# Fitting a nanobody to an L,D-transpeptidase domain

How can a binder hold a surface that mixes exposed backbone, hydrophobic side chains and charges of both signs? That was the problem posed by the loops and helices at this site on an L,D-TPase catalytic domain-containing protein. All structures and effects described here came from computation, and none was measured.

The target sequence was: MGSGATPRGVHVVRARFGAGLPPGAVLLGRKFSGEVFDAELGARFPERDWVLSRILWLGGMEPGRNLGGDVDSFRRFIYIHGTPDYEPMGTPASHGCIRMRNDAVIRLFDQVSVGTRVTITD

The starting nanobody was: EVQLVESGGGLVQPGGSLTLSCAASGFTVSGYFMAWYRQAPGKKRELVAGVADEDNIGYMDSVKGRFTISRDNAKNSVYLQMNSLRAEDTAVYYCAARLNPYYPEQYWGQGTLVTVSS

The predicted pose of the binder on its target:
């Protein structure tokens, strides 16, 4: 909310969405849309910020830095999520989310649980 | 030894209903992503509906509100209830399963034809 940048510091995984879905499953409002991303779908909506495969919804643990007020990571909907495989990793993510390749986010999802700590650094 | 066998296809009038069934063997359907795909002549195969669990169910836009995917764990089967059928729903329908969570669906049935025609 504040700067729109990815919030730094210690976070926790507060919620997980997309368990069991195929790689590239499109998520809208944290729900499976029924679509799986491919180049044709991407071409129809070239400006769309794609949330694919899995969502790990982060909550901050550091009051004033990533918890509370305008900086609250959970209220800002800060996710770790999949993106189209052809996108460069470094493309600015809208609203500070952390983008991963679809295979990577699926593996991460299977390795973490609600309550797992995630530290975001530069 | 994994097998998926579809049934329930046929000819139906527009506005009608049909239930497709997919009997699975070699694995338990409740543990895995199960899906129905369809392929109309000259078109690519498209995902119609998929279910991983009760919180992870999705439908293609054109069938939302008309089709329902479900599982019956006692019969080790997956169903597609198709209501308010339209001519554009005409296709061969395939049941598919994803047993390896890191890869797309690995197992497919032979398909069942649904024809929606006057």
């Amino acid at each position: 909310m504040g700067s729109g940048a990815t919030p730094r510091g210690v976070h926790v995984v507060r919620a997980r969405f997309g368990a069991g879905l195929p790689p590239g499953a499109v998520l809208l409002g944290r729900k499976f849309s029924g679509e799986v991303f491919d180049a044709e779908l991407g071409a129809r909506f070239p400006e769309r910020d794609w949330v694919l495969s899995r969502i790990l919804w982060l909550g901050g643990m550091e009051p004033g830095r990533n918890l509370g007020g305008d900086v609250d990571s959970f209220r800002r909907f800060i996710y770790i999520h999949g993106t189209p495989d052809y996108e460069p990793m470094g493309t600015p993510a809208s609203h500070g989310c952390i983008r991963m390749r679809n295979d990577a986010v699926i593996r991460l999802f299977d390795q973490v649980s609600v309550g797992t700590r995630v530290t975001i650094t530069d | 030894e994994v097998q998926l066998v579809e049934s329930g296809g046929g000819l139906v009038q527009p506005g009608g209903s049909l239930t497709l069934s997919c009997a699975a063997s070699g694995f338990t359907v409740s543990g895995y992503f199960m899906a129905w795909y369809r392929q109309a002549p000259g078109k690519k195969r498209e995902l119609v509906a998929g279910v991983a669990d009760e919180d992870n169910i999705g439908y293609m836009d054109s069938v939302k509100g008309r089709f329902t995917i479900s599982r019956d764990n006692a019969k080790n089967s997956v169903y597609l209830q198709m209501n308010s059928l339209r001519a554009e729903d005409t296709a061969v329908y395939y049941c598919a399963a994803r047993l390896n969570p890191y890869y797309p669906e690995q197992y497919w049935g032979q398909g069942t034809l649904v024809t929606v025609s006057s």

Numbering ran sequentially along each chain, without an antibody scheme. Initially, binder F33 in CDR1 rested against target L21, P22 and F32. In CDR2, binder A52 and N56 met the target's G18–L21 loop. In CDR3, binder R98 reached the same loop, while Y102 lay against target I106 and R107 and hydrogen-bonded to D110. Framework K44 formed salt bridges with target D38 and E40.

Each design mutated the best nanobody so far, called the parent sequence, and replaced it only after a predicted gain.

## A52S

A52S was predicted to weaken binding. The alanine had packed against target G20, and serine left the complex without a reliable model. A hydroxyl may have been costly where a methyl group had fitted, since burying it means stripping away water.

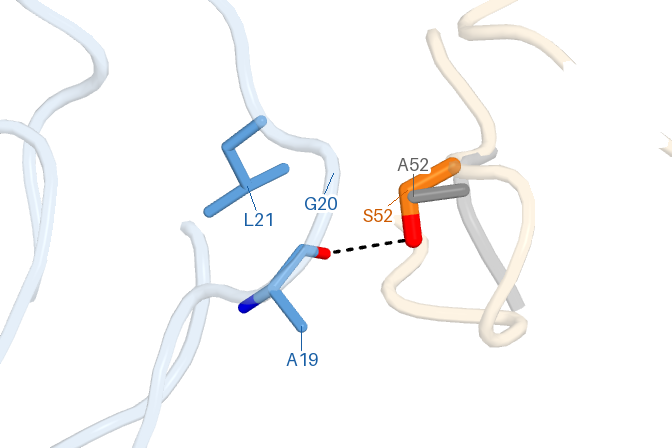
A52S is shown near target A19, G20 and L21, with the old side chain gray, the new one orange and target residues blue. Dashes in these pictures mark polar contacts in a single prediction; the text counts only contacts that most of the models share.

## G50D/I57L

G50D/I57L brought a large predicted loss. Both CDR2 residues had only grazed target F32, and the mutant could not be placed with confidence. A carboxylate beside an aromatic ring was a plausible cause, but the two mutations were not separated.

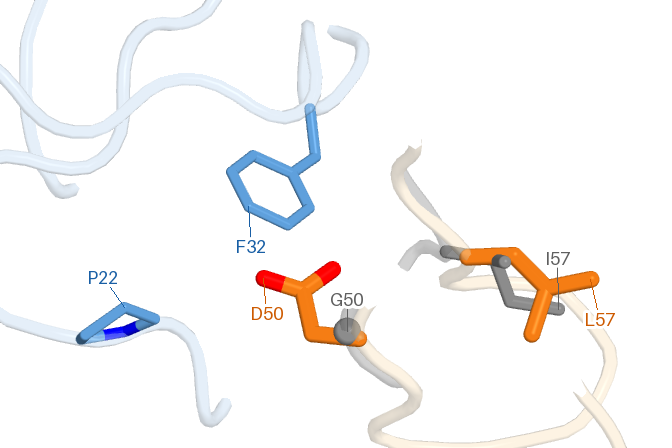
G50D/I57L is overlaid on the parent pose beside target P22 and F32.

## A52N/R98M

A52N/R98M gave a predicted loss. Binder A52 had contacted target G20, while binder R98 had hydrogen-bonded to the backbone of target G20 and L21 and leaned on P22 and P23. No dependable pose emerged. Methionine could not offer those hydrogen bonds, although a polar residue at 52 might equally have been responsible.

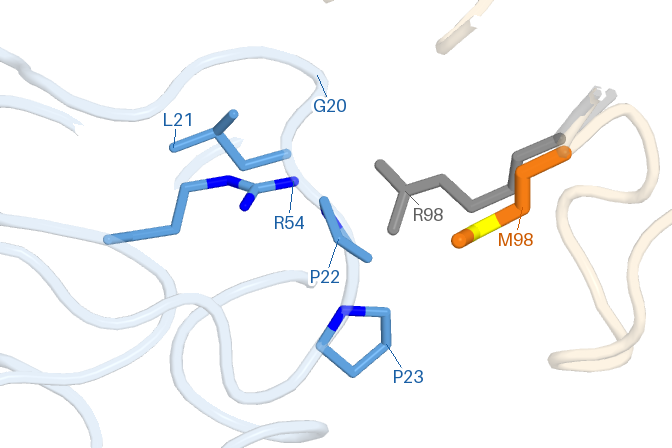
R98M is overlaid on the parent pose near target G20–P23 and R54.

## P101R

P101R was predicted to strengthen binding, and this design became the parent sequence. The CDR3 proline had scarcely reached target I106, whereas arginine lay against target D110 and formed a salt bridge with it. That charge pair apparently outweighed the loss of binder R98's hydrogen bond to the target L21 backbone.

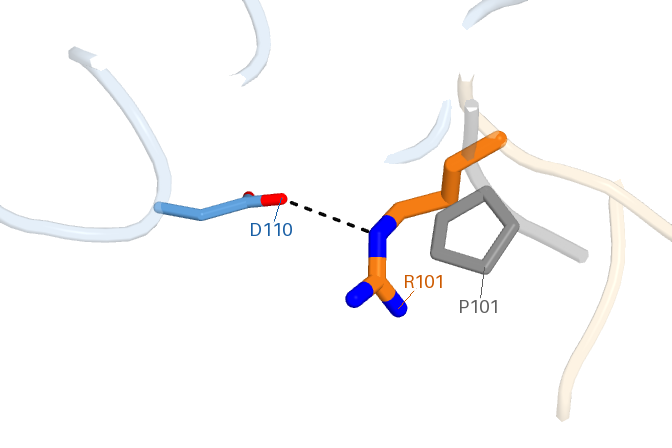
P101R is shown with target D110.

## R98N/Y103K

R98N/Y103K produced a predicted gain, and both mutations joined P101R in the parent sequence. Asparagine kept position 98 against target P22. Binder Y103 had brushed target P23 and R107, and lysine brushed only P23. Elsewhere, framework L47 gained contact with target E35, while binder R101 came near the like-charged target R54. These contacts did not clearly explain the gain, and neither mutation could be credited alone.

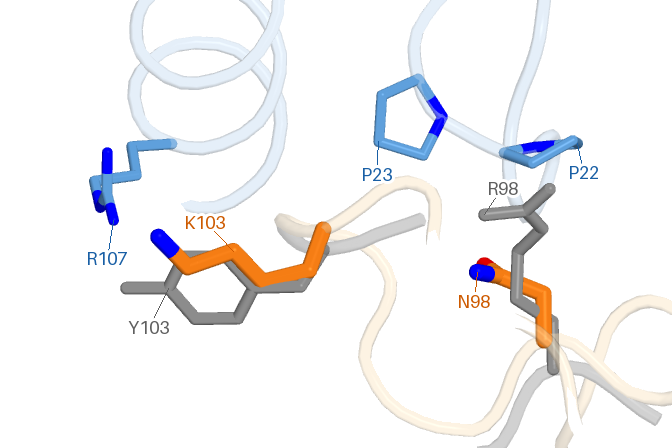
R98N/Y103K is shown with target P22, P23 and R107.

## N56W

N56W was predicted to weaken binding greatly. Asparagine had nestled against target G18 and L21 and hydrogen-bonded to the A19 backbone. Tryptophan kept that packing and extended to target F17, R30 and K31, but lost the hydrogen bond. Covering more surface apparently could not replace a well-placed polar contact.

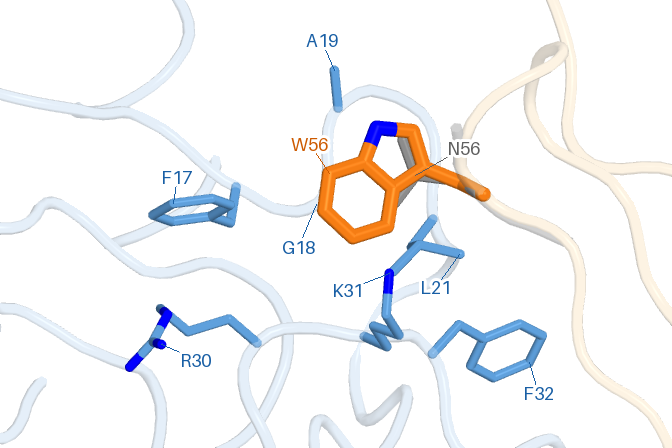
N56W is shown among target F17–A19, L21 and R30–F32.

## G58A

G58A caused a large predicted loss. This CDR2 glycine had made marginal contact with target F32 and G34. Alanine pressed on F32, but binder L47 lost target E35 and binder R101 lost target I106. Even one added methyl group seemed enough to shift how the nanobody sat.

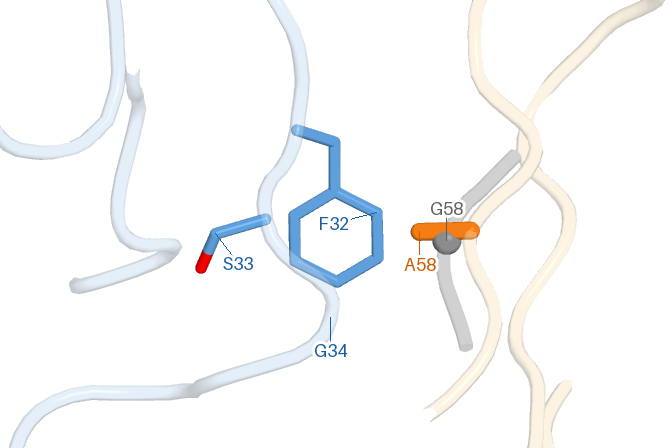
G58A is shown beside target F32, S33 and G34.

## R101F

R101F was predicted to weaken binding. Arginine had packed against target I106 and paired with D110, whereas phenylalanine contacted target G20 instead. Binder A52 also lost its contact with target L21. Removing a positive charge near target R54 apparently did not make up for leaving the helix.

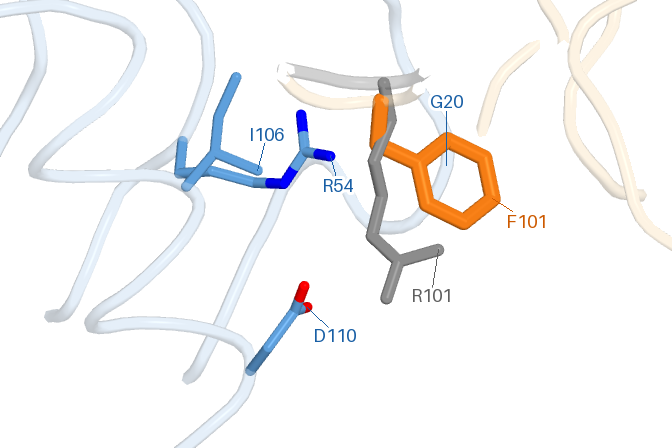
R101F is shown with target G20, R54, I106 and D110.

## G50F/G58L

G50F/G58L led to a large predicted loss. Both glycines had sat at the edge of target F32, with binder G58 also near target G34, and no trustworthy complex was obtained. There was probably too little room for the added bulk, although each mutation's share was unknown.

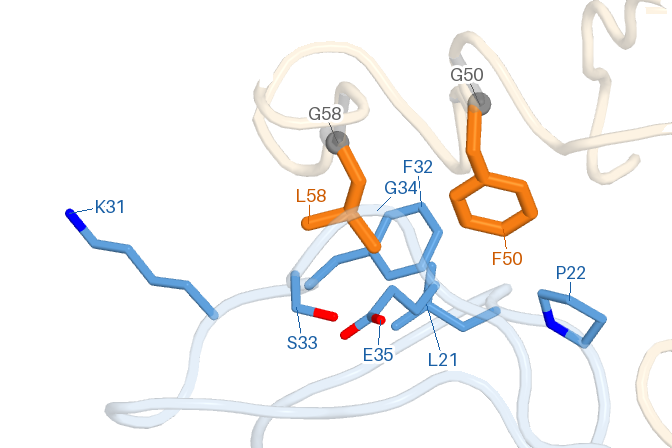
G50F/G58L is overlaid on the parent pose near target L21, P22 and K31–E35.

## K103D

K103D was predicted to weaken binding sharply. The CDR3 lysine had only skimmed target P23, yet aspartate left the binding pose uncertain. So slight a contact did not explain the result. Reversing the charge near a site with several acidic residues was one possible cause.

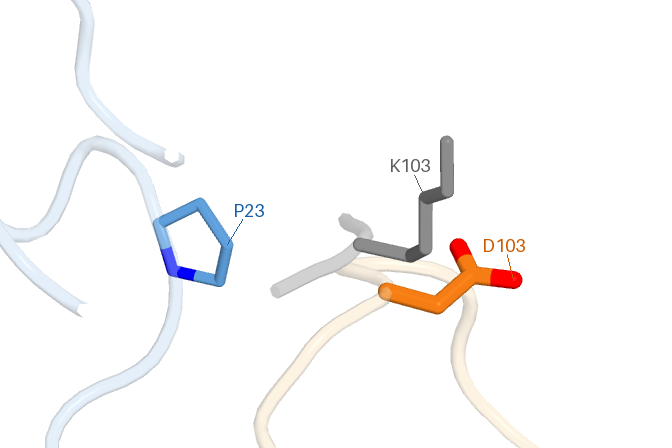
K103D is overlaid on the parent pose beside target P23.

## G58K

G58K gave a large predicted loss. Where glycine had sat near target F32 and G34, lysine reached target L21. Binder F33 lost its own contact with that leucine, and binder N56 lost target G18. Binder L47 moved from target E35 to G34, and binder Y102 picked up target D103. The long side chain seemed to make its contact by unsettling existing ones.

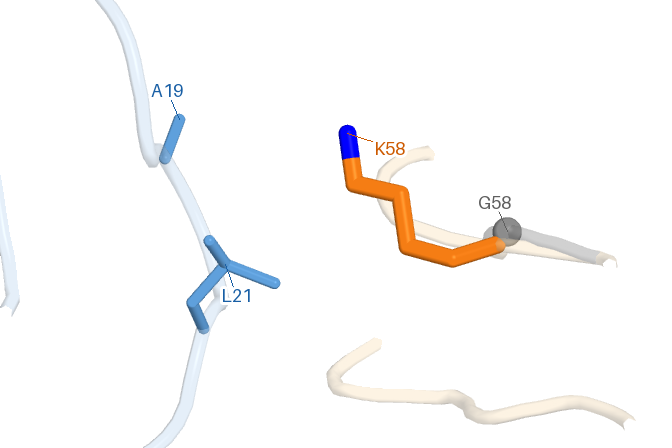
G58K is shown near target A19 and L21, with the parent nanobody overlaid on the new pose.

## I57W/Y59L

I57W/Y59L left predicted binding about the same, so the parent sequence stayed. Before and after, binder position 57 grazed target F32, and position 59 grazed target S33 and G34. Although binder A52 lost contact with target L21, these two CDR2 side chains appeared peripheral enough to tolerate new shapes.

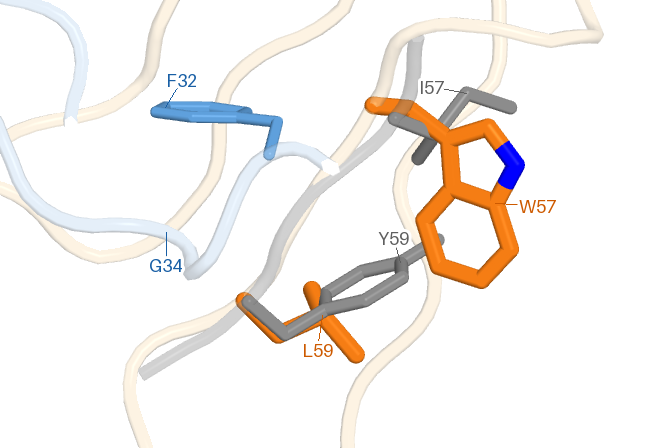
I57W/Y59L is shown with target F32 and G34.

## F33N

F33N was predicted to weaken binding severely. The ring had covered the hydrophobic cluster of target L21, P22 and F32, and without it no convincing pose was found. A small polar amide was presumably a poor substitute on that nonpolar patch.

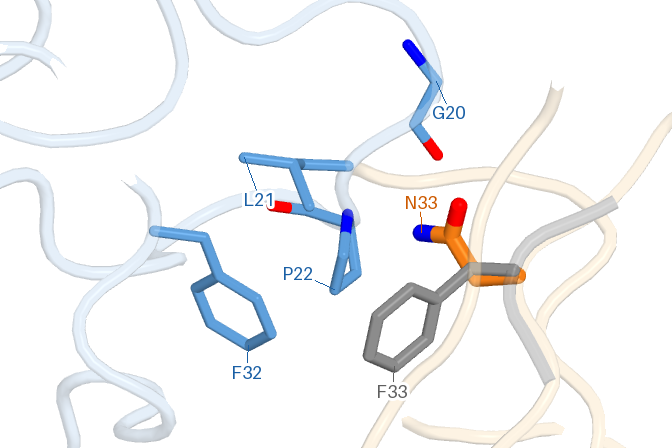
F33N is overlaid on the parent pose near target G20, L21, P22 and F32.

## N98F

N98F resulted in a predicted loss. Both side chains rested on target P22, but with phenylalanine present, binder R101 no longer packed against target I106. Aromatic rings often pair well with proline, but this one may have disturbed the rest of CDR3.

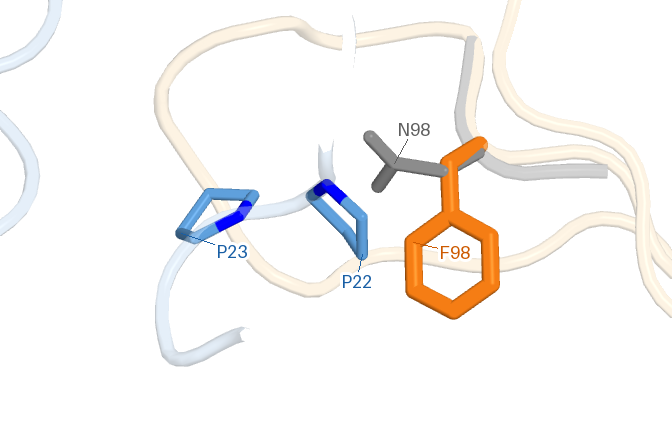
N98F is shown beside target P22 and P23.

## R101E

R101E brought a large predicted loss. Arginine had formed a salt bridge with target D110 while sitting near target R54. Glutamate did the reverse, pairing with R54 beside the like-charged D110, and both residues contacted target I106. The two arrangements were not equivalent, which suggested that D110 was the more important charge to complement.

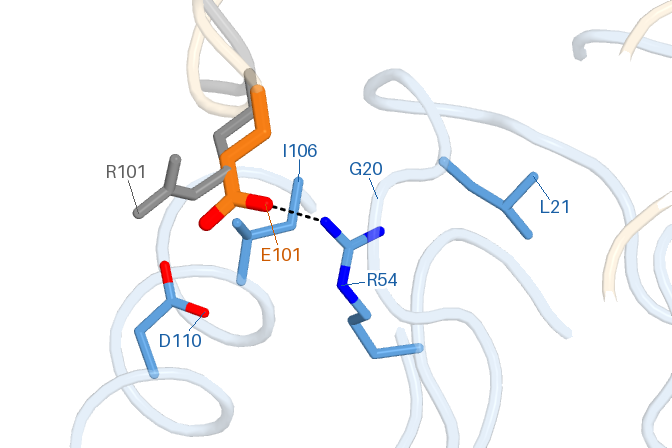
R101E is shown with target G20, L21, R54, I106 and D110.

## Y59F

Y59F made no appreciable difference to predicted binding and was not carried forward. Either ring made only glancing contact with target S33 and G34, so the tyrosine hydroxyl seemed to contribute little.

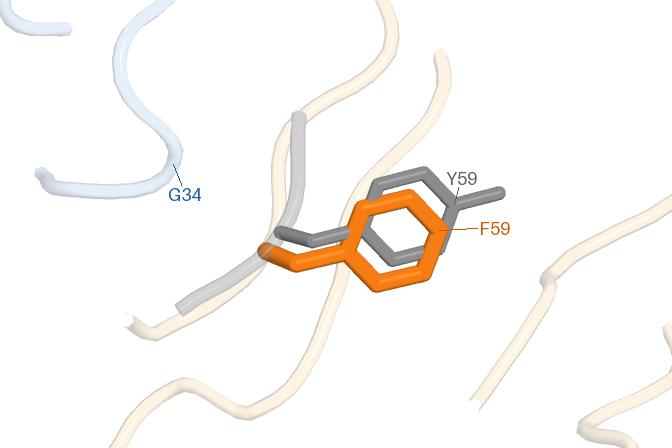
Y59F is shown beside target G34.

## N56I

N56I was predicted to weaken binding greatly. Isoleucine packed against target G18 and A19, but gave up asparagine's contact with target L21 and its hydrogen bond to the A19 backbone. A new contact between binder E54 and target A19 did not compensate. Together with N56W, this pointed to the hydrogen bond as the likely value of asparagine.

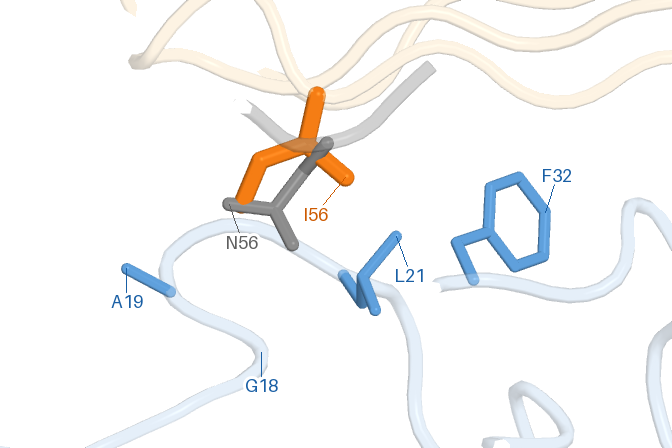
N56I is shown with target G18, A19, L21 and F32.

## I57P/K103D

I57P/K103D gave a large predicted loss. The nanobody adopted a different pose, in which the faint contact of binder position 57 moved from target F32 to P46 and E47, and that of position 103 from target P23 to Y79. K103D alone had already caused a large predicted loss, so the proline's role remained unclear.

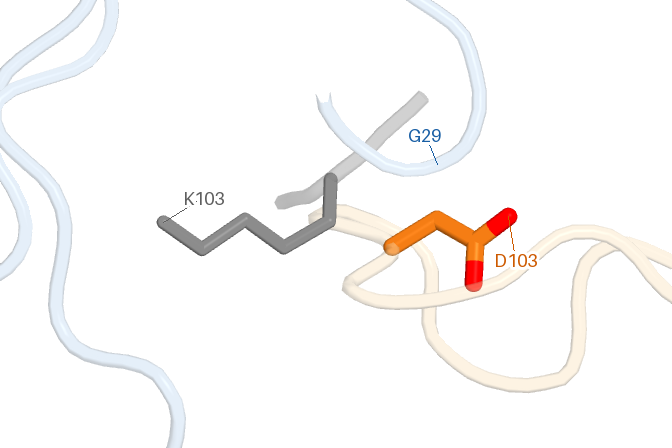
K103D is shown near target G29, with the parent nanobody overlaid on the new pose.

## What the predictions favored

The best design overall carried R98N/P101R/Y103K. It showed a large predicted gain over the starting nanobody, with a confidently modelled interface.

Its sequence was: EVQLVESGGGLVQPGGSLTLSCAASGFTVSGYFMAWYRQAPGKKRELVAGVADEDNIGYMDSVKGRFTISRDNAKNSVYLQMNSLRAEDTAVYYCAANLNRYKPEQYWGQGTLVTVSS

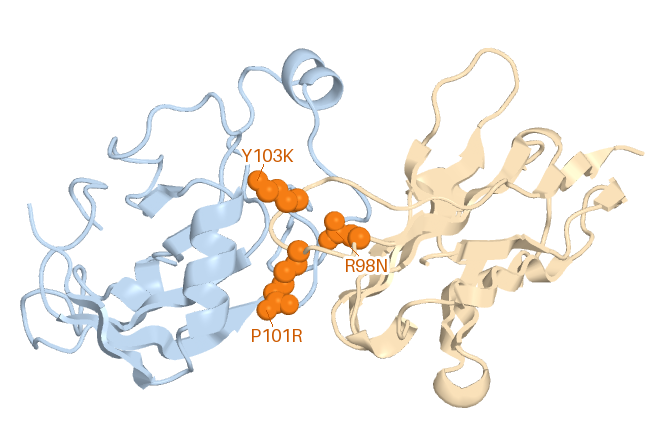
The final complex is shown with the target pale blue, the binder pale orange and the R98N/P101R/Y103K side chains as orange spheres.

Against the target's loops, the predictions favored an aromatic ring at binder position 33 to cover target L21, P22 and F32, and asparagine at 56 to hydrogen-bond with the target A19 backbone. They also favored small residues where the chains came close: alanine at 52, glycine at 58 and probably glycine at 50, which was only changed alongside other positions.

Against the helix, they favored arginine at binder position 101, paired with target D110. Binder Y102, K44 and L47 also made contacts in the final model, but were never varied. Asparagine at 98 and lysine at 103 were favored as a pair, while positions 57 and 59 tolerated some other hydrophobic side chains.

The predictions argued against negative charge at binder positions 101 and 103, added bulk at 58, phenylalanine at 98 or 101, polar replacements at 33 and 52, and hydrophobic ones at 56. A new contact was a poor guide to predicted binding when it came at the expense of an existing one.